The target is an Arm DNA-binding domain-containing protein from Bacteroidales, possibly just one domain of it.

Target sequence: MATIKVKFRASSVEMKEGSLYYQVIHNRLARQVHTGYKLFPSEWDAGISEIVMDSGTEGGRRNYLLSVKTALAENLSRLRSIIAQQGCF

Starting nanobody, numbered sequentially along the chain: QVQLQESGGGLVQPGGSLRLSCAASGRTLSTNNASWFRQAPGKEREFVAVALAESGKTFYADSVQGRFTVSRDDAKNTVYLQMNSLKPEDTAVYYCAILVIRGIGGIRLYWGQGTQVTVSS

A model of the two together, with the target as the first chain:
Amino acid sequence: MATIKVKFRASSVEMKEGSLYYQVIHNRLARQVHTGYKLFPSEWDAGISEIVMDSGTEGGRRNYLLSVKTALAENLSRLRSIIAQQGCF
Amino acid sequence: QVQLQESGGGLVQPGGSLRLSCAASGRTLSTNNASWFRQAPGKEREFVAVALAESGKTFYADSVQGRFTVSRDDAKNTVYLQMNSLKPEDTAVYYCAILVIRGIGGIRLYWGQGTQVTVSS
Repeated sequence: MATIKVKFRASSVEMKEGSLYYQVIHNRLARQVHTGYKLFPSEWDAGISEIVMDSGTEGGRRNYLLSVKTALAENLSRLRSIIAQQGCF
Repeated sequence: QVQLQESGGGLVQPGGSLRLSCAASGRTLSTNNASWFRQAPGKEREFVAVALAESGKTFYADSVQGRFTVSRDDAKNTVYLQMNSLKPEDTAVYYCAILVIRGIGGIRLYWGQGTQVTVSS
């Protein structure tokens, strides 16, 4: 059984963007794969593992956040199909 | 192993155009998303554009929307960034990145070495 989650790791530097990564747990082995995408902590809701856009998010930043959200969704869909084909739940 | 090689950078006047290329080794592009990022001196690496493999959708940072176009040629295993109406603010090292998914254990983000773009008179 494999588990795929999107995780956020905040920067140790206050007010600096943190990193988004995939966490893949398979056969009790955990692996982290960075996405290259960065977010401010206010743009991530750890409770639901989702990107947050509020009314204060500016147009260019909003476009970026939407692109990240869409890319993550496509990658997760592909990963979950691979897991389903291998019978790993 | 995936190798990425950017090219097409250089010095250009404001208002000019450049086309960046990122050649990927193997047949990795047709099934994987490709992105462009850039890093200006003293600044963090920032997103520029992405070309999604499955949906074919493209997205851009607001600062480049309408001026830059990302495209892919899967037969040549190459992604392009057409940059028009260049501004001094576009001066940066441009990186391509491909997230390769081959299976549960085969997920990896690859980066190129970067190509310098300088916009100045």

All structures and binding effects described here are predicted by computation, and none has been measured.

## Mutant 1: L52F

Leu52, in the nanobody's CDR2, rests against Ala71 and Glu74 on a target helix. Replacing it with phenylalanine is expected to hurt, and the mutant has no reliable docked position. Both side chains are hydrophobic, so the likely problem is shape: a broad, rigid ring may not fit where leucine does.

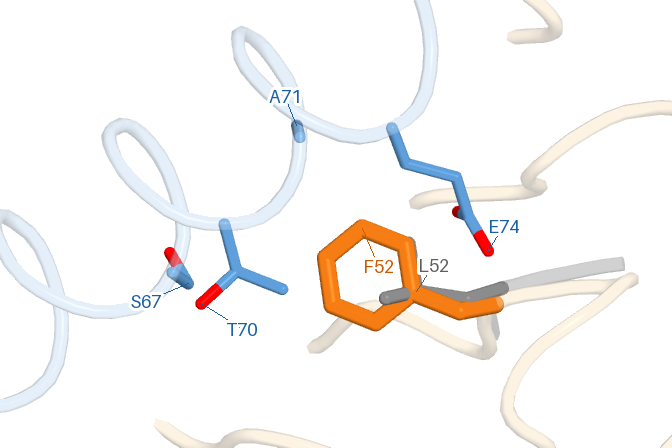
L52F beside target Ser67, Thr70, Ala71 and Glu74, with the old side chain in gray, the new one in orange and target residues in blue. Dashes in these pictures mark polar contacts in a single prediction; a bond that most other predictions lack is treated as absent in the text.

## Mutant 2: N33D+I107Q

Asn33 in CDR1 hydrogen-bonds to target Asn75. Ile107 in CDR3 lies against the target's Val24, Val33 and Leu79, while its backbone bonds to target Arg31. Computed binding goes down sharply, leaving no dependable model of the complex. Aspartate cannot donate a side-chain hydrogen bond as asparagine can, and glutamine brings a polar amide to a greasy patch. Either could be responsible.

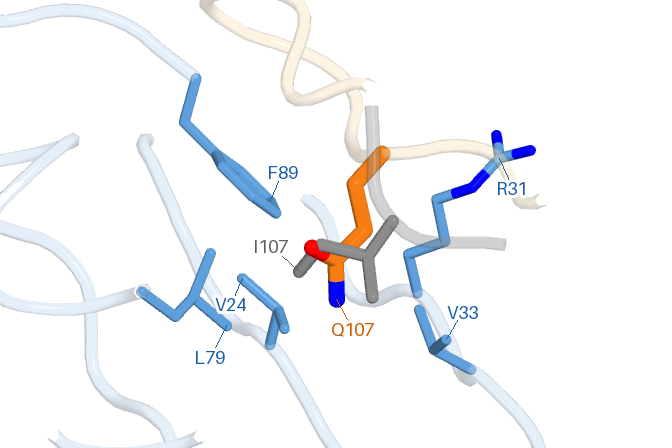
I107Q with target Val24, Arg31, Val33, Leu79 and Phe89.

## Mutant 3: I101K

Ile101 in CDR3 nestles against target Arg78, Leu79 and Ile82. The lysine mutant comes out far behind in the prediction and cannot be placed with confidence. It probably pays twice, by bringing a charge into hydrophobic surroundings and by putting that charge near the equally positive Arg78.

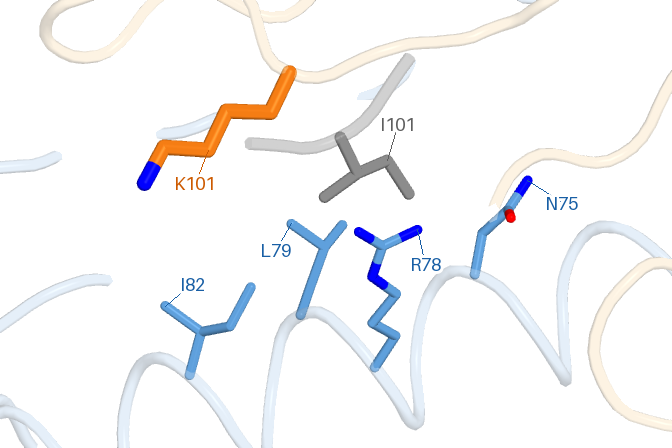
I101K, laid onto the earlier design's pose, with target Asn75, Arg78, Leu79 and Ile82.

## Mutant 4: E54R

Glu54 in CDR2 touches target Glu74, which puts negative charges close together. With arginine here, computed binding goes up, and E54R enters the working design.

The backbone of Arg54 hydrogen-bonds to Glu74. Elsewhere, the nanobody's Thr31 adds a side-chain bond to target Arg78 and its Tyr60 backbone bonds to target Asn63, while Leu99 loses touch with target Asn75. No salt bridge appears at position 54, so relief of charge repulsion is the simplest explanation.

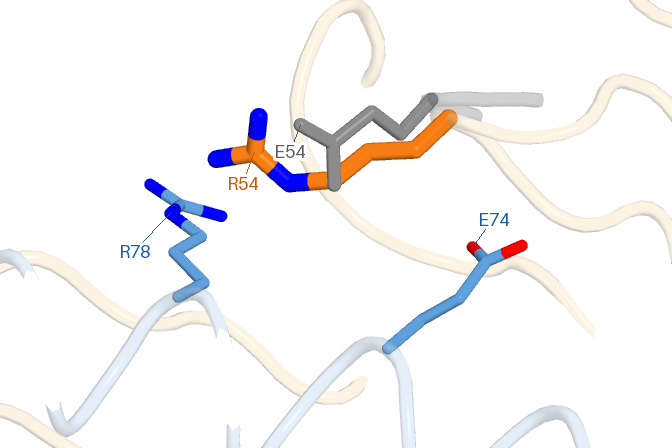
E54R with target Glu74 and Arg78.

## Mutant 5: L52S+S55E+G105S

In CDR2, Leu52 now covers target Thr70, Ala71 and Glu74, and Ser55 bonds to Glu74 through both backbone and side chain. Gly105 in CDR3 only grazes target Arg31. This combination comes out behind in the prediction, with its placement uncertain. Serine would give up much of leucine's packing, and Glu55 would return a negative charge to the vicinity of Glu74, but the effects cannot be separated.

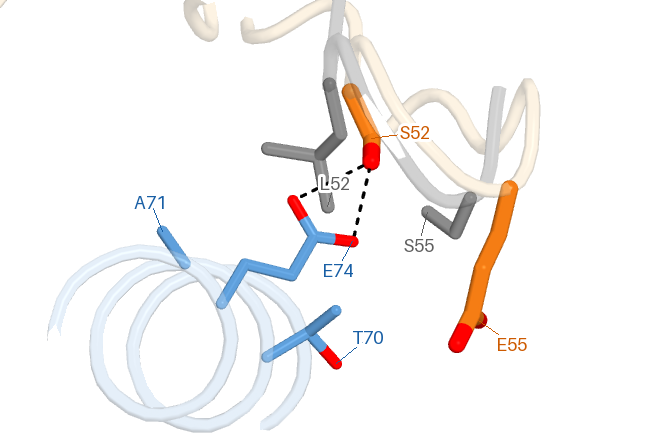
L52S and S55E with target Thr70, Ala71 and Glu74.

## Mutant 6: G105P+R108N

Both CDR3 residues make only faint contact, Gly105 with target Arg31 and Arg108 with target Val33. Computed binding stays about level, so the working design is unchanged. The Pro105 backbone and the Asn108 side chain each bond to Arg31, and framework Glu44 packs against target Lys16, but the nanobody's Tyr60 loses its bond to target Asn63. New hydrogen bonds need not bring a net gain, perhaps because exposed polar groups already bond well to water.

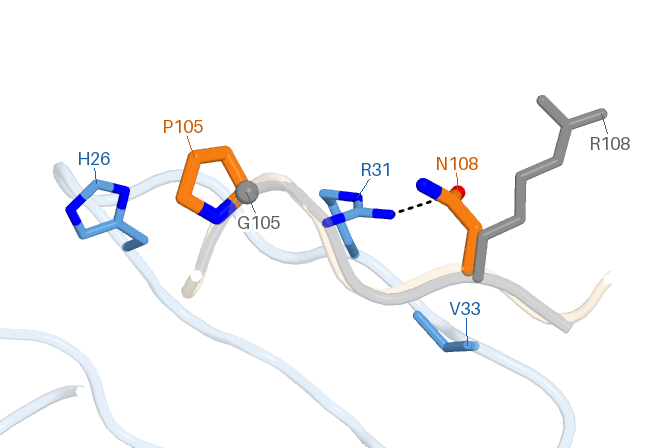
R108N and G105P with target His26, Arg31 and Val33.

## Mutant 7: L99G+G105K

Leu99 in CDR3 leans on the ring of target Tyr22, and Gly105 brushes target Arg31. This pair is expected to hurt badly, and no convincing complex emerges. Glycine at 99 removes a hydrophobic side chain and may loosen the loop, while lysine at 105 could be repelled by Arg31.

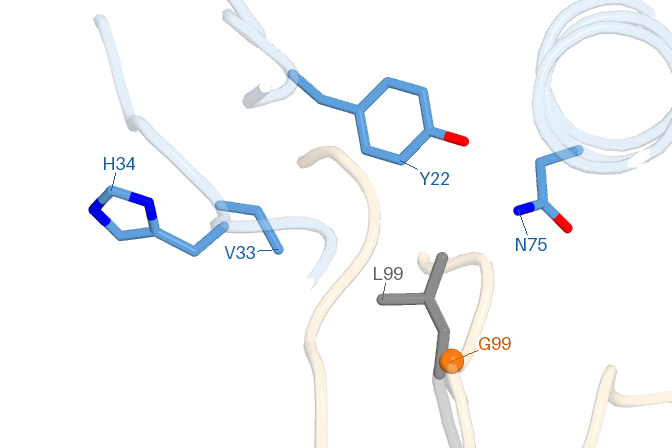
L99G, laid onto the earlier design's pose, with target Tyr22, Val33, His34 and Asn75.

## Mutant 8: G105D+I107W+L109Y

All of these lie in CDR3. Gly105 skims target Arg31, Ile107 bonds to that residue through its backbone while contacting target Val33 and Leu79, and Leu109 sits loosely along the target from Val33 to Gly36. Computed binding goes down, and the docking becomes unreliable. Aspartate might seem a good match for Arg31, but any benefit could be masked by large aromatic rings crowding the interface.

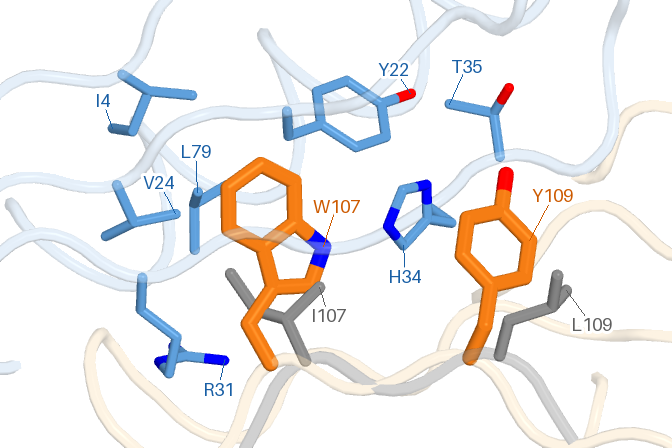
I107W and L109Y with target Ile4, Tyr22, Val24, Arg31, His34, Thr35 and Leu79.

## Mutant 9: L99G+I107V

The nanobody's Leu99 contacts target Tyr22, and its Ile107 contacts target Val33 and Leu79, with a backbone bond to Arg31. The mutant comes out well behind in the prediction, without a trustworthy pose. Valine is only one carbon smaller than isoleucine, so suspicion falls on L99G, which also appears in mutant 7. Neither mutant tests it alone, however.

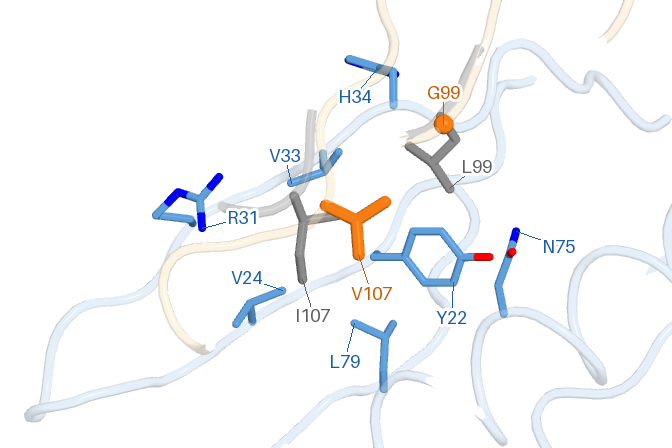
I107V and L99G, laid onto the earlier design's pose, with target Tyr22, Val24, Arg31, Val33, His34, Asn75 and Leu79.

## Mutant 10: S35D+R108N

Ser35 in CDR1 scarcely reaches target Tyr37, and Arg108 in CDR3 scarcely reaches target Val33. Together these substitutions are expected to help, and both join E54R in the working design.

Asp35 packs against Tyr37 and hydrogen-bonds to it, while Asn108 remains peripheral. The nanobody also gains packing from Phe37 to target Tyr37 and from Ile104 to target Gln86. Arg54 bonds to target Ser77, and the bond from Tyr60 to target Asn63 disappears. A carboxylate is a good acceptor for a tyrosine hydroxyl, which makes Asp35 a plausible contributor, though the gain belongs to the pair.

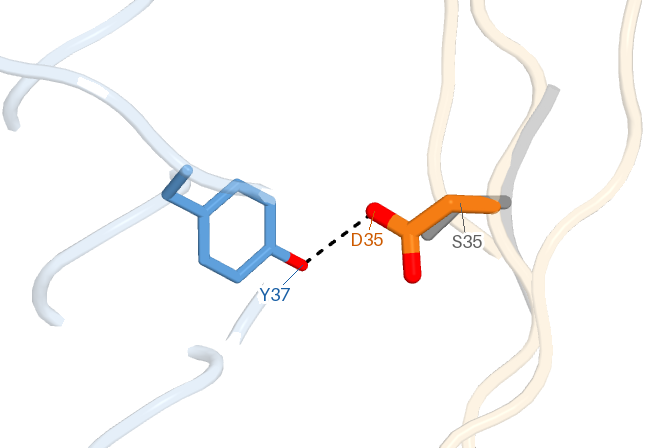
S35D with target Tyr37.

## Mutant 11: D35S+R54L

The nanobody's Asp35 holds target Tyr37, while its Arg54 lies against target Glu74, bonding to it through the backbone and also to target Ser77. Computed binding goes down steeply.

Ser35 hardly meets Tyr37, Leu54 keeps only the packing on Glu74, and Ile104 parts from target Gln86. Losing hydrogen bonds at both sites probably accounts for the drop. Leucine avoids charge repulsion too, so arginine may offer more than that, but the simultaneous reversion at 35 leaves this open.

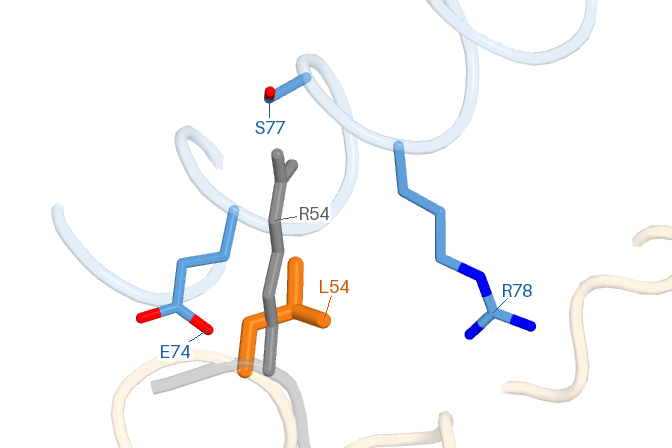
R54L with target Glu74, Ser77 and Arg78.

## Mutant 12: T31S

Thr31 in CDR1 bonds to target Arg78 with both its backbone and its hydroxyl. Serine comes out behind in the prediction. Only the backbone bond survives, and the nanobody's Ile101 shifts, gaining target Ile82 but losing its contact with Asn75 and its backbone bond to Arg78. Serine has a hydroxyl too, so threonine's methyl group may help hold that group in a useful orientation.

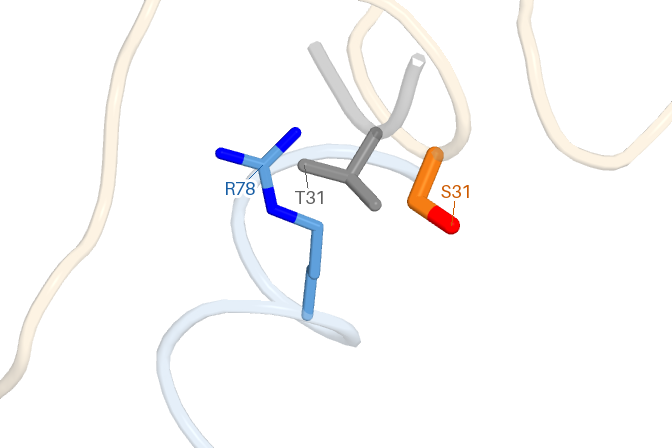
T31S with target Arg78.

## Mutant 13: L99S

In the working design, CDR3's Leu99 lies against target Tyr22 and Asn75. Serine is expected to hurt severely, and the nanobody no longer docks with any certainty. This substitution isolates position 99 and agrees with both glycine-containing mutants: the site appears to need a sizeable hydrophobic side chain against the tyrosine ring.

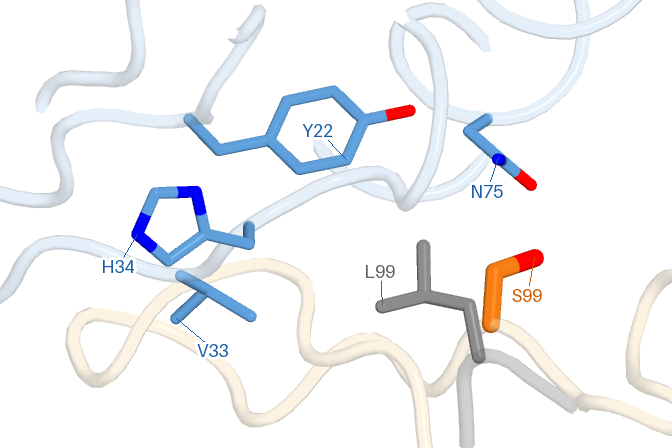
L99S, laid onto the earlier design's pose, with target Tyr22, Val33, His34 and Asn75.

## Mutant 14: V50A

Val50 in CDR2 makes only glancing contact with target Tyr37. With alanine, computed binding goes down a long way. Ala50 just grazes target Ser67, and the nanobody's Ile104 loses target Gln86. These small contact changes do not explain so large an effect, though valine might support neighboring interface side chains.

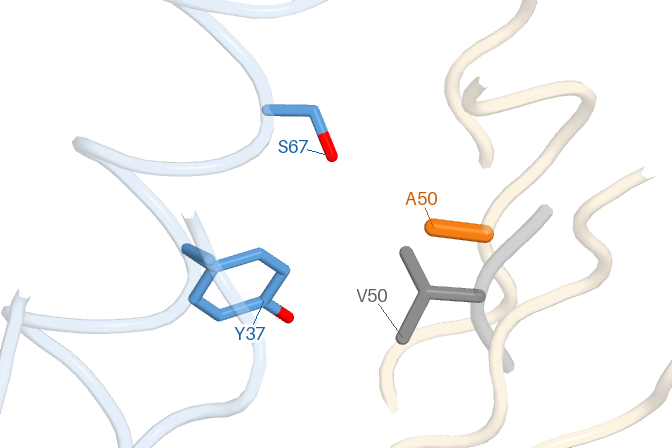
V50A with target Tyr37 and Ser67.

## Mutant 15: L52N

The nanobody's Leu52 sits on target Thr70, Ala71 and Glu74. Asparagine comes out far behind in the prediction, with no settled binding position. It is close to leucine in shape but polar. Taken with the phenylalanine and serine mutants, this suggests that the site needs both moderate size and hydrophobic character.

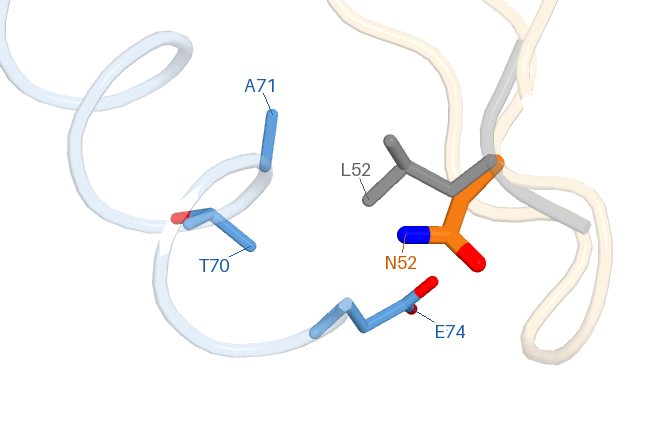
L52N with target Thr70, Ala71 and Glu74.

## Mutant 16: T31E+G105P

Thr31 in CDR1 hydrogen-bonds to target Arg78, and Gly105 in CDR3 lightly touches target Arg31. The pair is expected to make little difference and is not carried forward.

Glu31 keeps the backbone bond to Arg78 and forms a salt bridge with it, and the Pro105 backbone bonds to Arg31. However, the nanobody's Arg54 leaves target Ser77 and packs against the like-charged Arg78. Ile101 loses target Asn75, and Ile104 trades target Gln86 for Val24. The gains and losses may simply cancel.

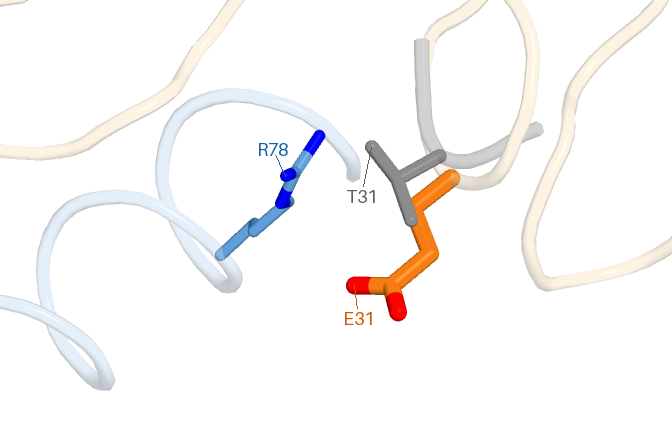
T31E with target Arg78.

## Mutant 17: T31E+F59L+G105P

The previous pair, at the nanobody positions facing target Arg78 and Arg31, now comes with a change to Phe59, a CDR2 residue lying on target Ser67 and Thr70. Computed binding goes up, and all three substitutions enter the working design.

Leu59 keeps phenylalanine's partners, Glu31 forms its salt bridge, and Pro105 packs against target His26 as well as bonding to Arg31. Framework Asp62 gains a bond to target Asn63. Arg54 again moves from Ser77 to Arg78, and the contacts from Ile101 to Asn75 and Ile104 to Gln86 are again lost. F59L is the only difference from mutant 16, so it supplies the predicted advantage in this background. The smaller side chain may let the nanobody sit more comfortably on the helix.

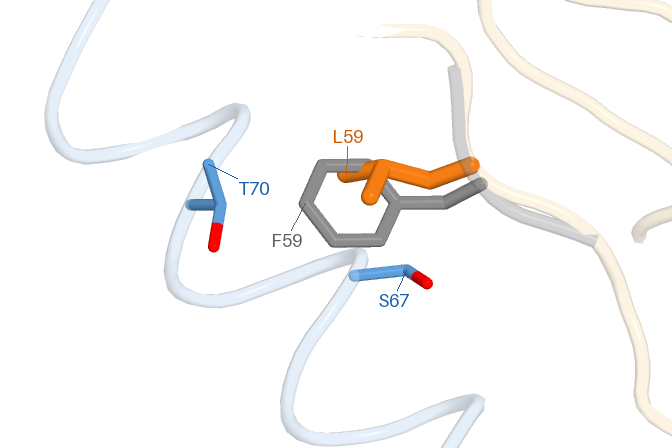
F59L with target Ser67 and Thr70.

## Mutant 18: E31W+L59N+N108Q

The nanobody's Glu31 pairs with target Arg78, Leu59 covers target Ser67 and Thr70, and Asn108 now bonds to target Arg31. These substitutions are expected to hurt a great deal.

Trp31 retains only the backbone bond, Asn59 loses Thr70, and Gln108 gives up Arg31 for a faint contact with target Val33. Arg54 and Ile101 also lose contacts with Arg78, though they pick up target Ser77 and Ile82 respectively. Every changed site loses something, so the blame cannot be assigned to one.

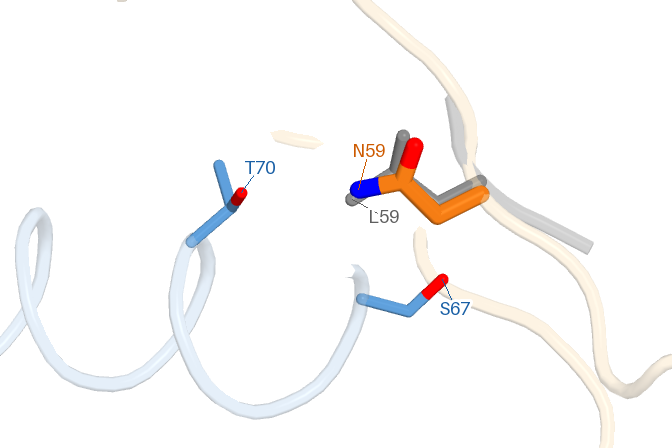
L59N with target Ser67 and Thr70.

## Mutant 19: S55K+L59Q

In CDR2, Ser55 is hydrogen-bonded to target Glu74, and Leu59 rests on target Ser67 and Thr70. The mutant comes out a long way behind in the prediction.

Despite its complementary charge, Lys55 finds no lasting partner. Gln59 keeps leucine's contacts, but Leu52 loses Glu74 and Arg54 loses target Arg78. Serine's short reach probably suits Glu74 better than a long, flexible lysine does, although a polar residue at 59 may also contribute.

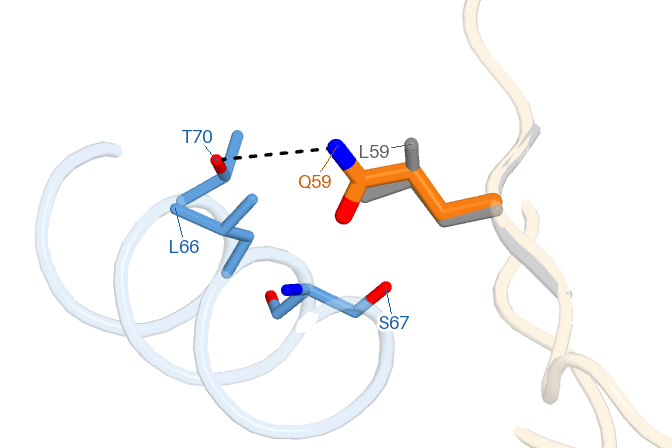
L59Q with target Leu66, Ser67 and Thr70.

## The resulting design

The best design overall is mutant 17, which carries T31E+S35D+E54R+F59L+G105P+R108N. It comes out far ahead of the starting nanobody in the prediction, and its modelled interface is moderately confident.

Final sequence: QVQLQESGGGLVQPGGSLRLSCAASGRTLSENNADWFRQAPGKEREFVAVALARSGKTLYADSVQGRFTVSRDDAKNTVYLQMNSLKPEDTAVYYCAILVIRGIPGINLYWGQGTQVTVSS

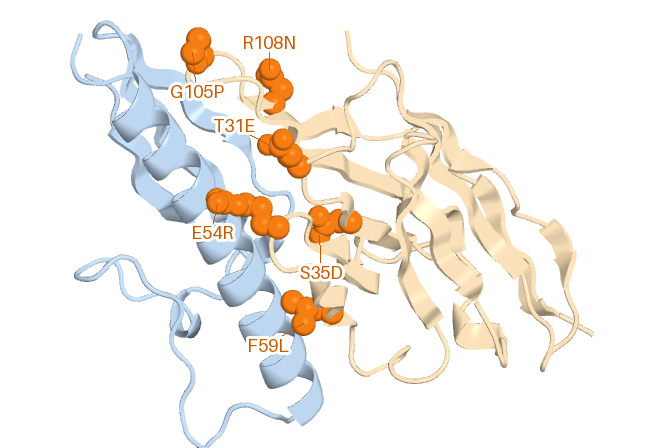
The final complex, with the target in pale blue, the nanobody in pale orange and side chains that differ from the start as orange spheres.

## What this target wants

The predictions favor aliphatic side chains at the main packing sites: Leu52 on target Ala71 and Glu74, Leu99 on target Tyr22, and Ile101 by target Arg78 and Leu79. Val50 is worth keeping despite its slight contact. Leucine is preferred to phenylalanine at 59, and Ile107 looks best retained, although it is only ever changed alongside other residues.

Around these, the predictions favor well-placed polar groups. Target Glu74 suits the nanobody's Arg54 and Ser55, target Arg78 accepts threonine or glutamate at 31, and target Tyr37 pairs with Asp35. Pro105 and Asn108 bond to target Arg31, with no benefit established for either alone. The framework also takes part, with Phe37 and Phe47 on target Tyr37 and Glu44 bridging to target Lys16 and Lys38, but these positions are untested.

The changes to avoid, by the same predictions, are an acidic residue beside target Glu74, a positive charge at 101, a small side chain at 50 or 99, and an aromatic or polar one at 52.